# Side-chain swaps in a nanobody against S-adenosylmethionine tRNA ribosyltransferase

The target is a bacterial S-adenosylmethionine tRNA ribosyltransferase, or possibly one domain of it: MAAQNNDTRGSNRDVRTAIMQLLAARGPDKTICPSEAARRVRPDAWRPLLPIVREAAGQLAAAGTIVVQQGDRTVDVADARGPIRLALASGKSQQQNSQDEKPDP

The starting binder is a nanobody (VHH): EVQLLESGGGLVQPGGSLRLSCAASGRGFVLYTAAWFRQAPGKERELVSEIAVDLDIKYADSVKGRFTISRDNSKNTLYLQMNSLKPEDTAVYYCNAKNPFRPNVPHYWGQGTLVTVSS

Computed backbone of the complex, before any changes:
Amino acid sequence: MAAQNNDTRGSNRDVRTAIMQLLAARGPDKTICPSEAARRVRPDAWRPLLPIVREAAGQLAAAGTIVVQQGDRTVDVADARGPIRLALASGKSQQQNSQDEKPDP
Amino acid sequence: EVQLLESGGGLVQPGGSLRLSCAASGRGFVLYTAAWFRQAPGKERELVSEIAVDLDIKYADSVKGRFTISRDNSKNTLYLQMNSLKPEDTAVYYCNAKNPFRPNVPHYWGQGTLVTVSS
Repeated sequence: MAAQNNDTRGSNRDVRTAIMQLLAARGPDKTICPSEAARRVRPDAWRPLLPIVREAAGQLAAAGTIVVQQGDRTVDVADARGPIRLALASGKSQQQNSQDEKPDP
Repeated sequence: EVQLLESGGGLVQPGGSLRLSCAASGRGFVLYTAAWFRQAPGKERELVSEIAVDLDIKYADSVKGRFTISRDNSKNTLYLQMNSLKPEDTAVYYCNAKNPFRPNVPHYWGQGTLVTVSS
């Protein structure tokens, strides 16, 4: 476990860029998973980037750029457990589901 | 299509502050790099500040430390907080949006808002 990560700001920016590149290429009705963004940044050592991808997704979501989804629900990444998907914000109200369907380790 | 409408310009004394807003309408603004440009009388239009889709920010050297760009994509709005204004900041300020992922698509421009810094 890294006790100190002073490279987080550079990796966070690179991850934000990767998320936006992937979503722009995929289109407004498609999603990506965090590993796709991480692999775009560091193909050979992407797993340590996964927490940074979640942080970057939270920043983009807070700015209204993307939404974080589980199944068909929009969720707050800080509260999400288990796999997430990232999508462009549509500018419309997102559906709100109270149903919890995800498997969570 | 994106349409851009600037507001917040006016007359202010040196050392004063103004806050410009740019309301964007249309779909897909979240995919656009948003920017402020300005054009003073007799001069070329110049970049003031830019905020990318990944939220990275750039400033012209002449405004660093005095101006702050921000965007709120949930409101489709771009802002420019201008502090410590100088007569040299007098210009028409334009909102600009460009899609960095589709370079063949034209930029979108607002009609501009006049900022005058004068005693």

Residues are numbered sequentially along each chain, without an antibody numbering scheme. All structures and binding outcomes here are computed predictions, and none comes from an experiment.

The site is mostly helical. One stretch of the target presents Arg13, Arg16, Thr17, Met20, Gln21 and Ala24, and another presents Gln59, Leu60 and Ala63. Loop residues Gly64 and Thr65 and strand residue Leu88 adjoin them.

The binder reaches this surface with Val30 and Leu31 in CDR1, Val53 through Asp56 in CDR2, Phe101 in CDR3 and Asn73 in the framework. Each design makes one swap in the template, meaning the best binder so far, and is compared with it.

## Design 1: F101H

With F101H, the binder is expected to bind much less tightly. In the template, Phe101 lays its ring against the target's Met20, Gln21 and Ala24. With histidine, the complex cannot be placed reliably. Histidine is also aromatic but smaller and more polar, so it probably covers this largely nonpolar patch poorly. Phe101 stays.

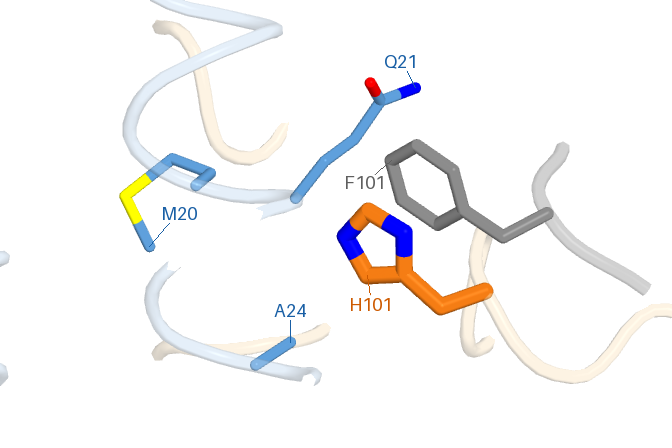
F101H beside target Met20, Gln21 and Ala24, with the old side chain in gray, the new one in orange and target residues in blue. In every panel, a dashed line is a polar contact in that particular model; the text goes by what most predictions agree on, which may be fewer bonds.

## Design 2: L55Y

When L55Y is introduced into the template, predicted binding is greatly weakened. The binder's Leu55 nestles against Leu60 and Ala63 of the target, whereas the tyrosine variant has no trustworthy bound arrangement. A long, rigid ring with a polar tip may not fit where a compact hydrocarbon does. The swap is dropped.

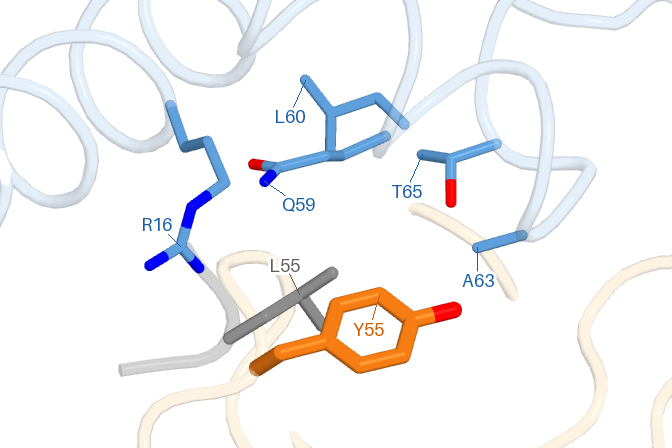
L55Y with target Arg16, Gln59, Leu60, Ala63 and Thr65.

## Design 3: P106I

P106I is worth a look, because it hardly moves predicted binding. Neither proline nor isoleucine at this CDR3 position makes a lasting contact with the target. Belonging to a CDR does not by itself put a residue in the interface. The template keeps Pro106.

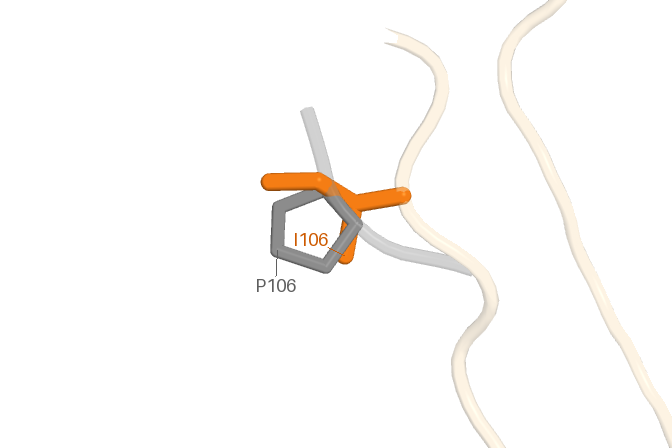
P106I, with no target residue close enough to be drawn.

## Design 4: L31W

Relative to the template, L31W seems to strongly disfavor the modelled complex. The binder's Leu31 touches target Ala24 and Leu88, linking helix and strand. Tryptophan leaves the binding mode unresolved, plausibly because its double ring is too bulky for this spot. Leu31 is retained.

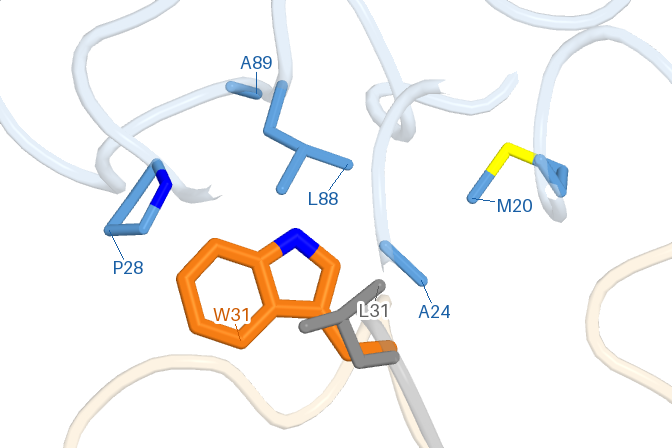
L31W laid onto the earlier design's pose, with target Met20, Ala24, Pro28, Leu88 and Ala89.

## Design 5: L31F

With L31F, the binder is expected to bind less tightly. Phenylalanine keeps leucine's contacts with target Ala24 and Leu88 and adds Met20 and Leu23. However, the binder shifts, and its Asn73 loses touch with the target's Gly64. The ring appears to make room for itself at the expense of the overall fit, so the swap is rejected.

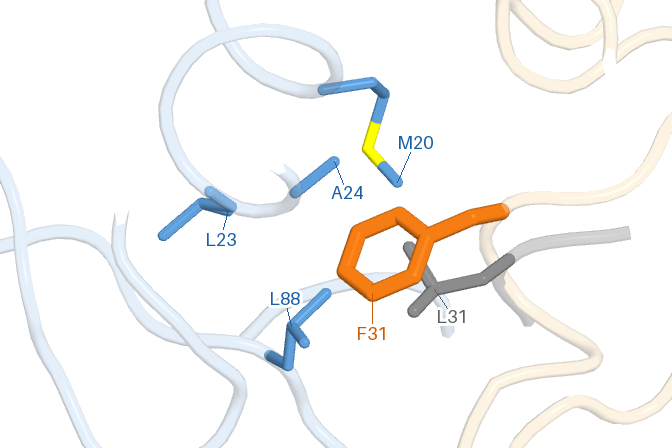
L31F with target Met20, Leu23, Ala24 and Leu88.

## Design 6: L31K

When L31K is introduced, predicted binding is weakened. Lysine gives up the contacts with target Ala24 and Leu88 and finds no stable replacement. Those hydrocarbon side chains offer nothing to a charged amino group. Together, the swaps at position 31 suggest a need for both nonpolar character and moderate size, and leucine stays.

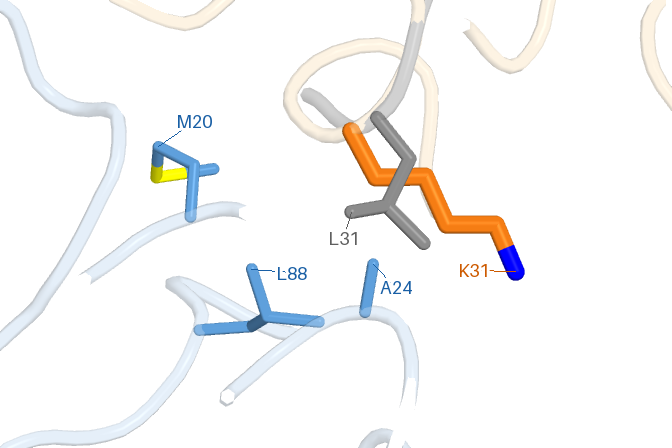
L31K with target Met20, Ala24 and Leu88.

## Design 7: A34M

A34M deserves attention, because it improves predicted binding. Neither alanine nor methionine at this CDR1 position holds a contact with the target. Elsewhere, the binder's Asp54 gains a salt bridge to target Arg13, and its Asn73 gains a hydrogen bond to the backbone of Ala63. Methionine may settle the nanobody's loops through internal packing, though the contacts do not reveal how. This design becomes the template.

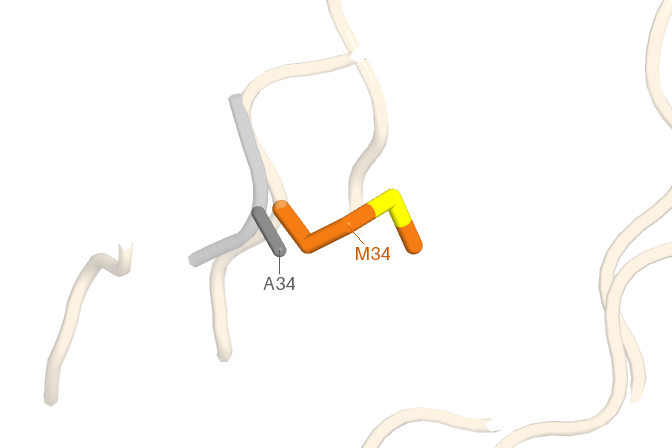
A34M, with no target residue near enough to appear.

## Design 8: L55K

Relative to the new template, L55K seems to strongly disfavor complex formation in the prediction. Leucine's fit against target Leu60 and Ala63 gives way to a complex with no dependable orientation. Burying a charge there would be costly. Since tyrosine also fares badly, the spot probably wants a compact, wholly nonpolar side chain. Leu55 remains.

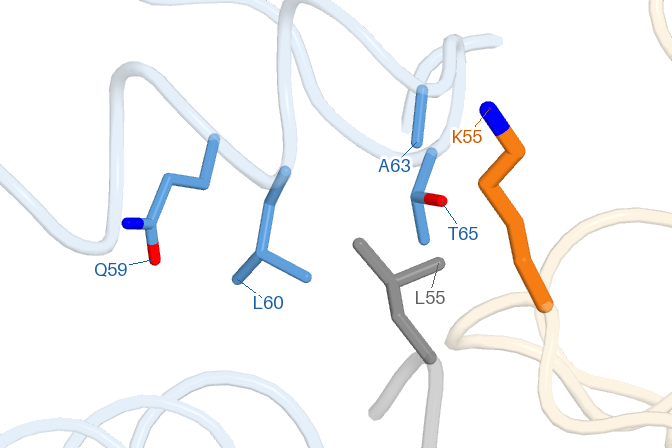
L55K with target Gln59, Leu60, Ala63 and Thr65.

## Design 9: F101Q

With F101Q, the binder is expected to bind far less tightly. Glutamine still reaches target Ala24 but misses Met20 and Gln21. The binder's Asp54 also loses its salt bridge to Arg13, although it now leans on Thr17. As with histidine, a polar side chain seems a poor substitute for a broad hydrophobic face. The template is unchanged.

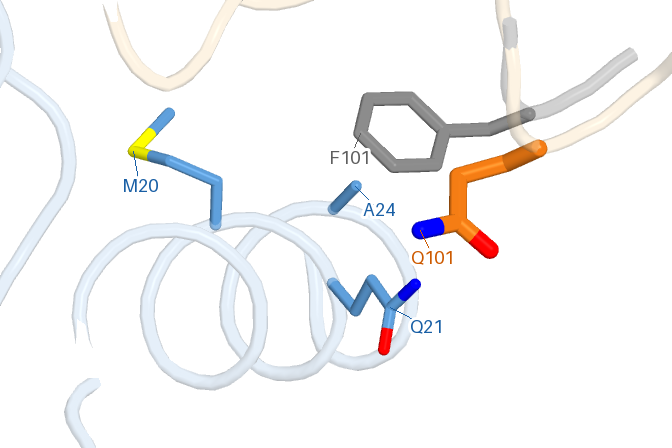
F101Q with target Met20, Gln21 and Ala24.

## Design 10: D54Y

When D54Y is introduced, predicted binding is weakened. The binder's Asp54 forms a salt bridge with target Arg13, a hydrogen bond with Thr17, and both a backbone hydrogen bond and a close contact with Arg16. Tyrosine preserves the Arg16 interactions, but loses the salt bridge and merely rests against Thr17.

Nearby, binder Leu55 picks up target Gln59, and binder Asp56 forms a salt bridge with Arg16. These gains apparently do not make up for the losses, and the swap is discarded.

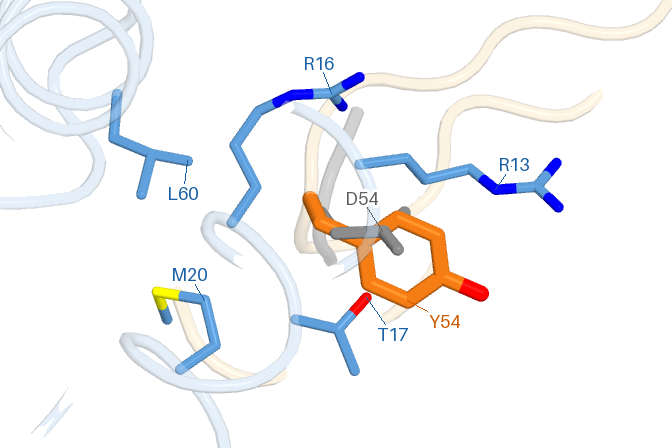
D54Y with target Arg13, Arg16, Thr17, Met20 and Leu60.

## Design 11: D54N

D54N is worth a look, because it improves predicted binding. Asparagine has nearly the shape of aspartate without the charge. It loses the salt bridge to target Arg13 but keeps the Arg16 interactions and the hydrogen bond to Thr17, while binder Asp56 gains a salt bridge to Arg16.

Tyrosine also gives up the Arg13 bridge and brings the Asp56 one, so the difference probably lies in asparagine's small size and its bond to Thr17. The template now carries A34M+D54N.

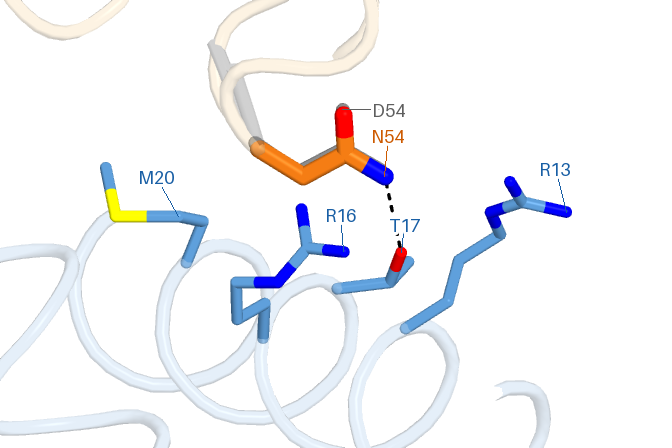
D54N with target Arg13, Arg16, Thr17 and Met20.

## Design 12: V53P

Relative to the template, V53P seems to favor formation of the modelled complex. Valine and proline both sit against the target's Met20, so the contacts do not explain the gain. Proline restricts the backbone and may hold CDR2 in a shape suited to binding. The template becomes A34M+V53P+D54N.

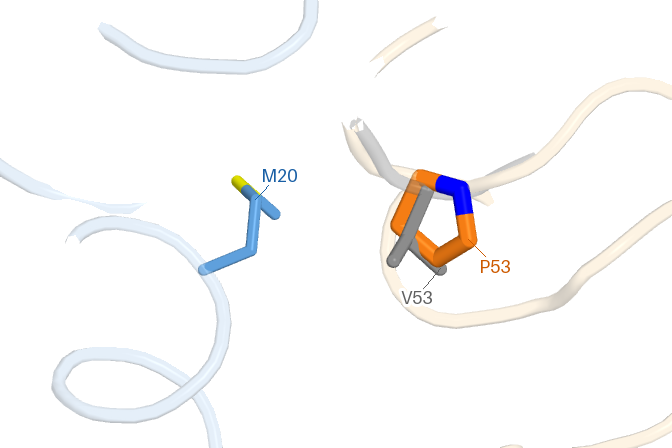
V53P with target Met20.

## Design 13: R27N

With R27N, the binder is expected to bind about as tightly. Its Arg27, in CDR1, only grazes the target's loop residue Gln94, and asparagine has no regular partner. That glancing contact appears to contribute little. Arg27 stays.

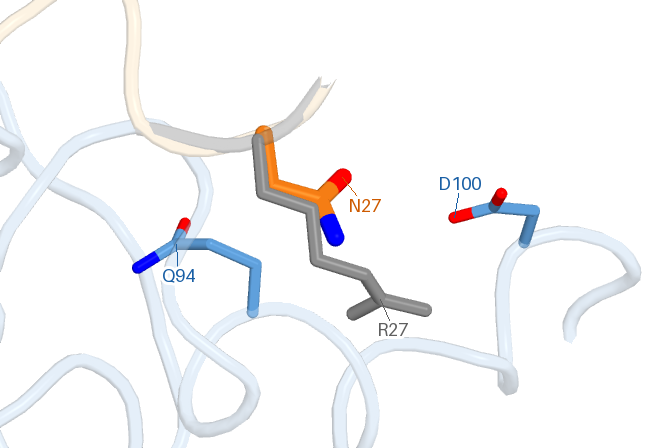
R27N with target Gln94 and Asp100.

## Design 14: R27Y

When R27Y is introduced, predicted binding is essentially unchanged. Tyrosine trades the faint Gln94 contact for one with the target's Pro28. Aromatic rings often pair well with proline, but this contact at the rim brings no evident benefit and is not carried forward.

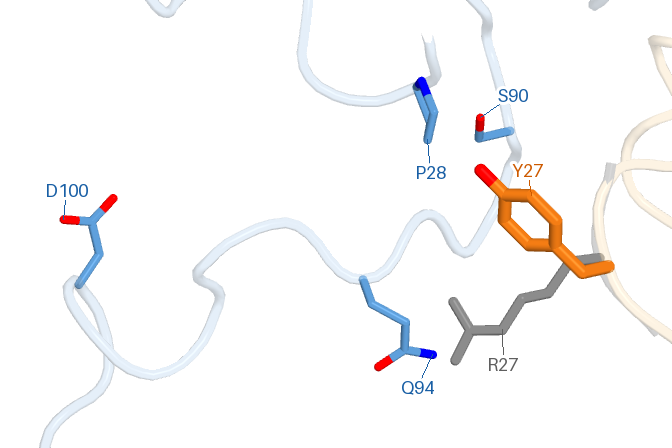
R27Y with target Pro28, Ser90, Gln94 and Asp100.

## Design 15: D56K

D56K merits attention, because it severely impairs predicted binding. The binder's Asp56 lies against target Arg13 and forms a salt bridge with Arg16. With lysine, no convincing complex emerges. Reversing the charge beside two arginines probably turns attraction into repulsion. Asp56 is kept.

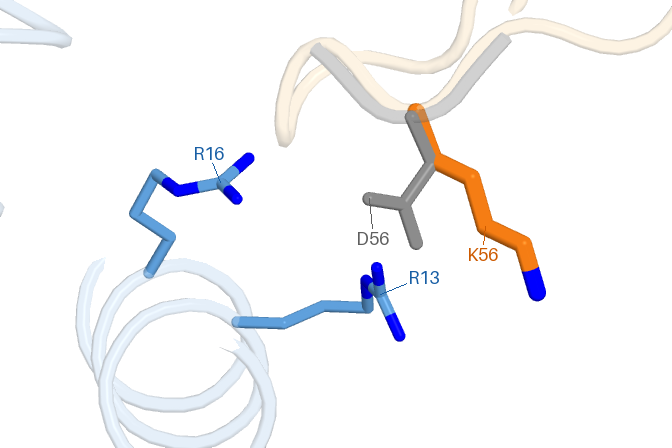
D56K with target Arg13 and Arg16.

## Design 16: N54T

Relative to the template, N54T seems to disfavor the predicted complex. Threonine maintains the backbone hydrogen bond and contact with target Arg16, but touches Thr17 without hydrogen bonding to it. Being small and polar is apparently not enough, since the polar group must also be correctly placed. Asn54 stays.

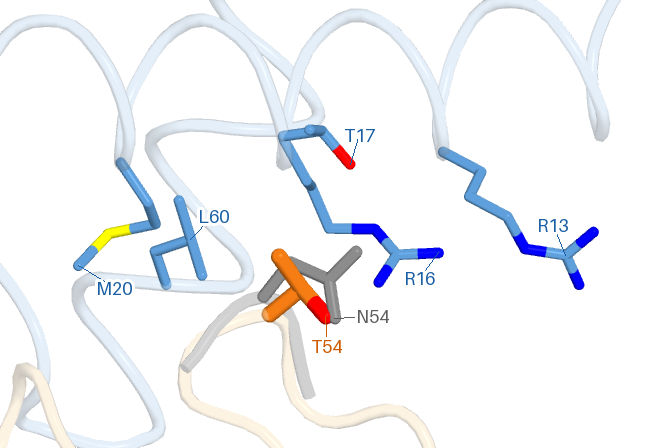
N54T with target Arg13, Arg16, Thr17, Met20 and Leu60.

## Design 17: N54F

With N54F, the binder is expected to bind much less tightly. Phenylalanine touches target Arg16, Thr17, Met20 and Leu60, but both of asparagine's hydrogen bonds disappear. The binder shifts, pulling its Pro53 from Met20, its Leu55 from Leu60 and its Asp56 from Arg13. The ring seems to claim surface that its neighbors were using, and the swap is rejected.

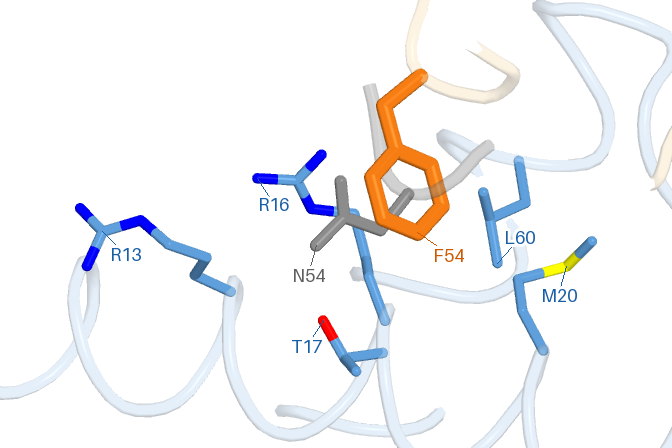
N54F with target Arg13, Arg16, Thr17, Met20 and Leu60.

## Design 18: K98Y

When K98Y is introduced, predicted binding stays about the same. Neither side chain at this CDR3 position consistently engages the target, which may be why so different a residue is tolerated. The template retains Lys98.

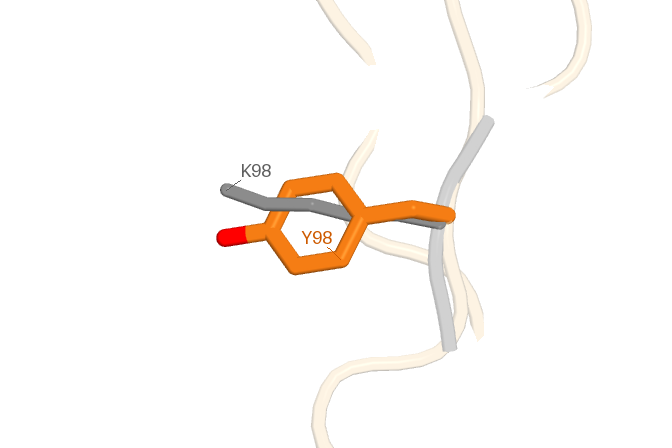
K98Y, with no target residue within drawing range.

## Design 19: R102I

R102I is worth noting, because it leaves predicted binding about where it was. Although position 102 is next to the binder's Phe101, neither arginine nor isoleucine has a persistent target contact. Its charge seems dispensable, but removing it gains nothing, so Arg102 stays.

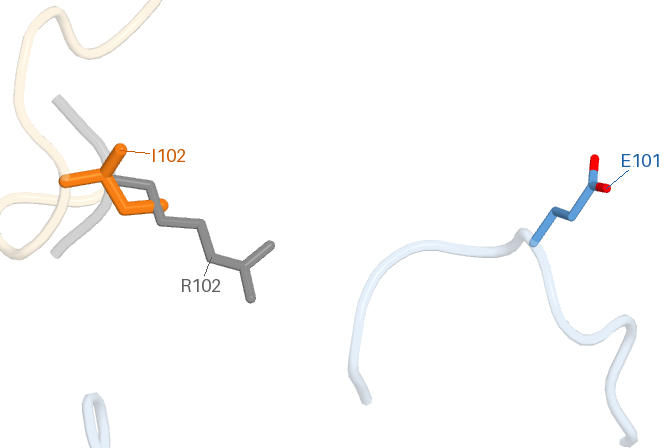
R102I with target Glu101.

## The resulting binder

The best design overall carries A34M+V53P+D54N: EVQLLESGGGLVQPGGSLRLSCAASGRGFVLYTMAWFRQAPGKERELVSEIAPNLDIKYADSVKGRFTISRDNSKNTLYLQMNSLKPEDTAVYYCNAKNPFRPNVPHYWGQGTLVTVSS

It is predicted to bind far better than the starting nanobody, and its interface is modelled with confidence.

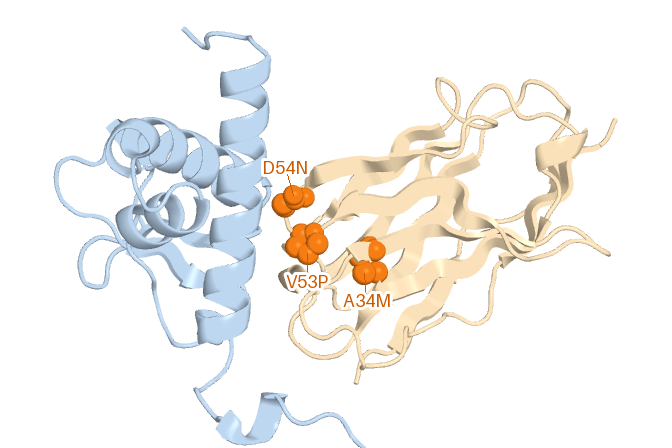
The whole final complex, with the target in pale blue, the binder in pale orange and the side chains changed by A34M+V53P+D54N as orange spheres.

## What this target wants from a binder

The predictions favor well-fitted hydrophobic side chains at three binder positions. Phe101 covers target Met20, Gln21 and Ala24, Leu31 meets Ala24 and Leu88, and Leu55 meets Leu60 and Ala63. They disfavor polar replacements at 101, and large rings or lysine at 31 and 55.

At the arginine-rich end of the site, they favor an acid at binder position 56, facing target Arg13 and Arg16, and strongly disfavor lysine there. Position 54 does best with asparagine, followed by aspartate. Both hydrogen bond to target Thr17, whereas threonine, tyrosine and phenylalanine lose that bond and fare worse.

Proline at binder position 53 and methionine at 34 are also favored, possibly because they support the loops. Binder Val30 touches target Thr65, and binder Asn73 engages Ala63, Gly64 and Thr65, but neither is varied, so their preferences remain open. The swaps tried at 27, 98, 102 and 106 make little difference. Above all, the predictions favor keeping the existing contacts aligned over adding bulk that touches more of the target but displaces the binder.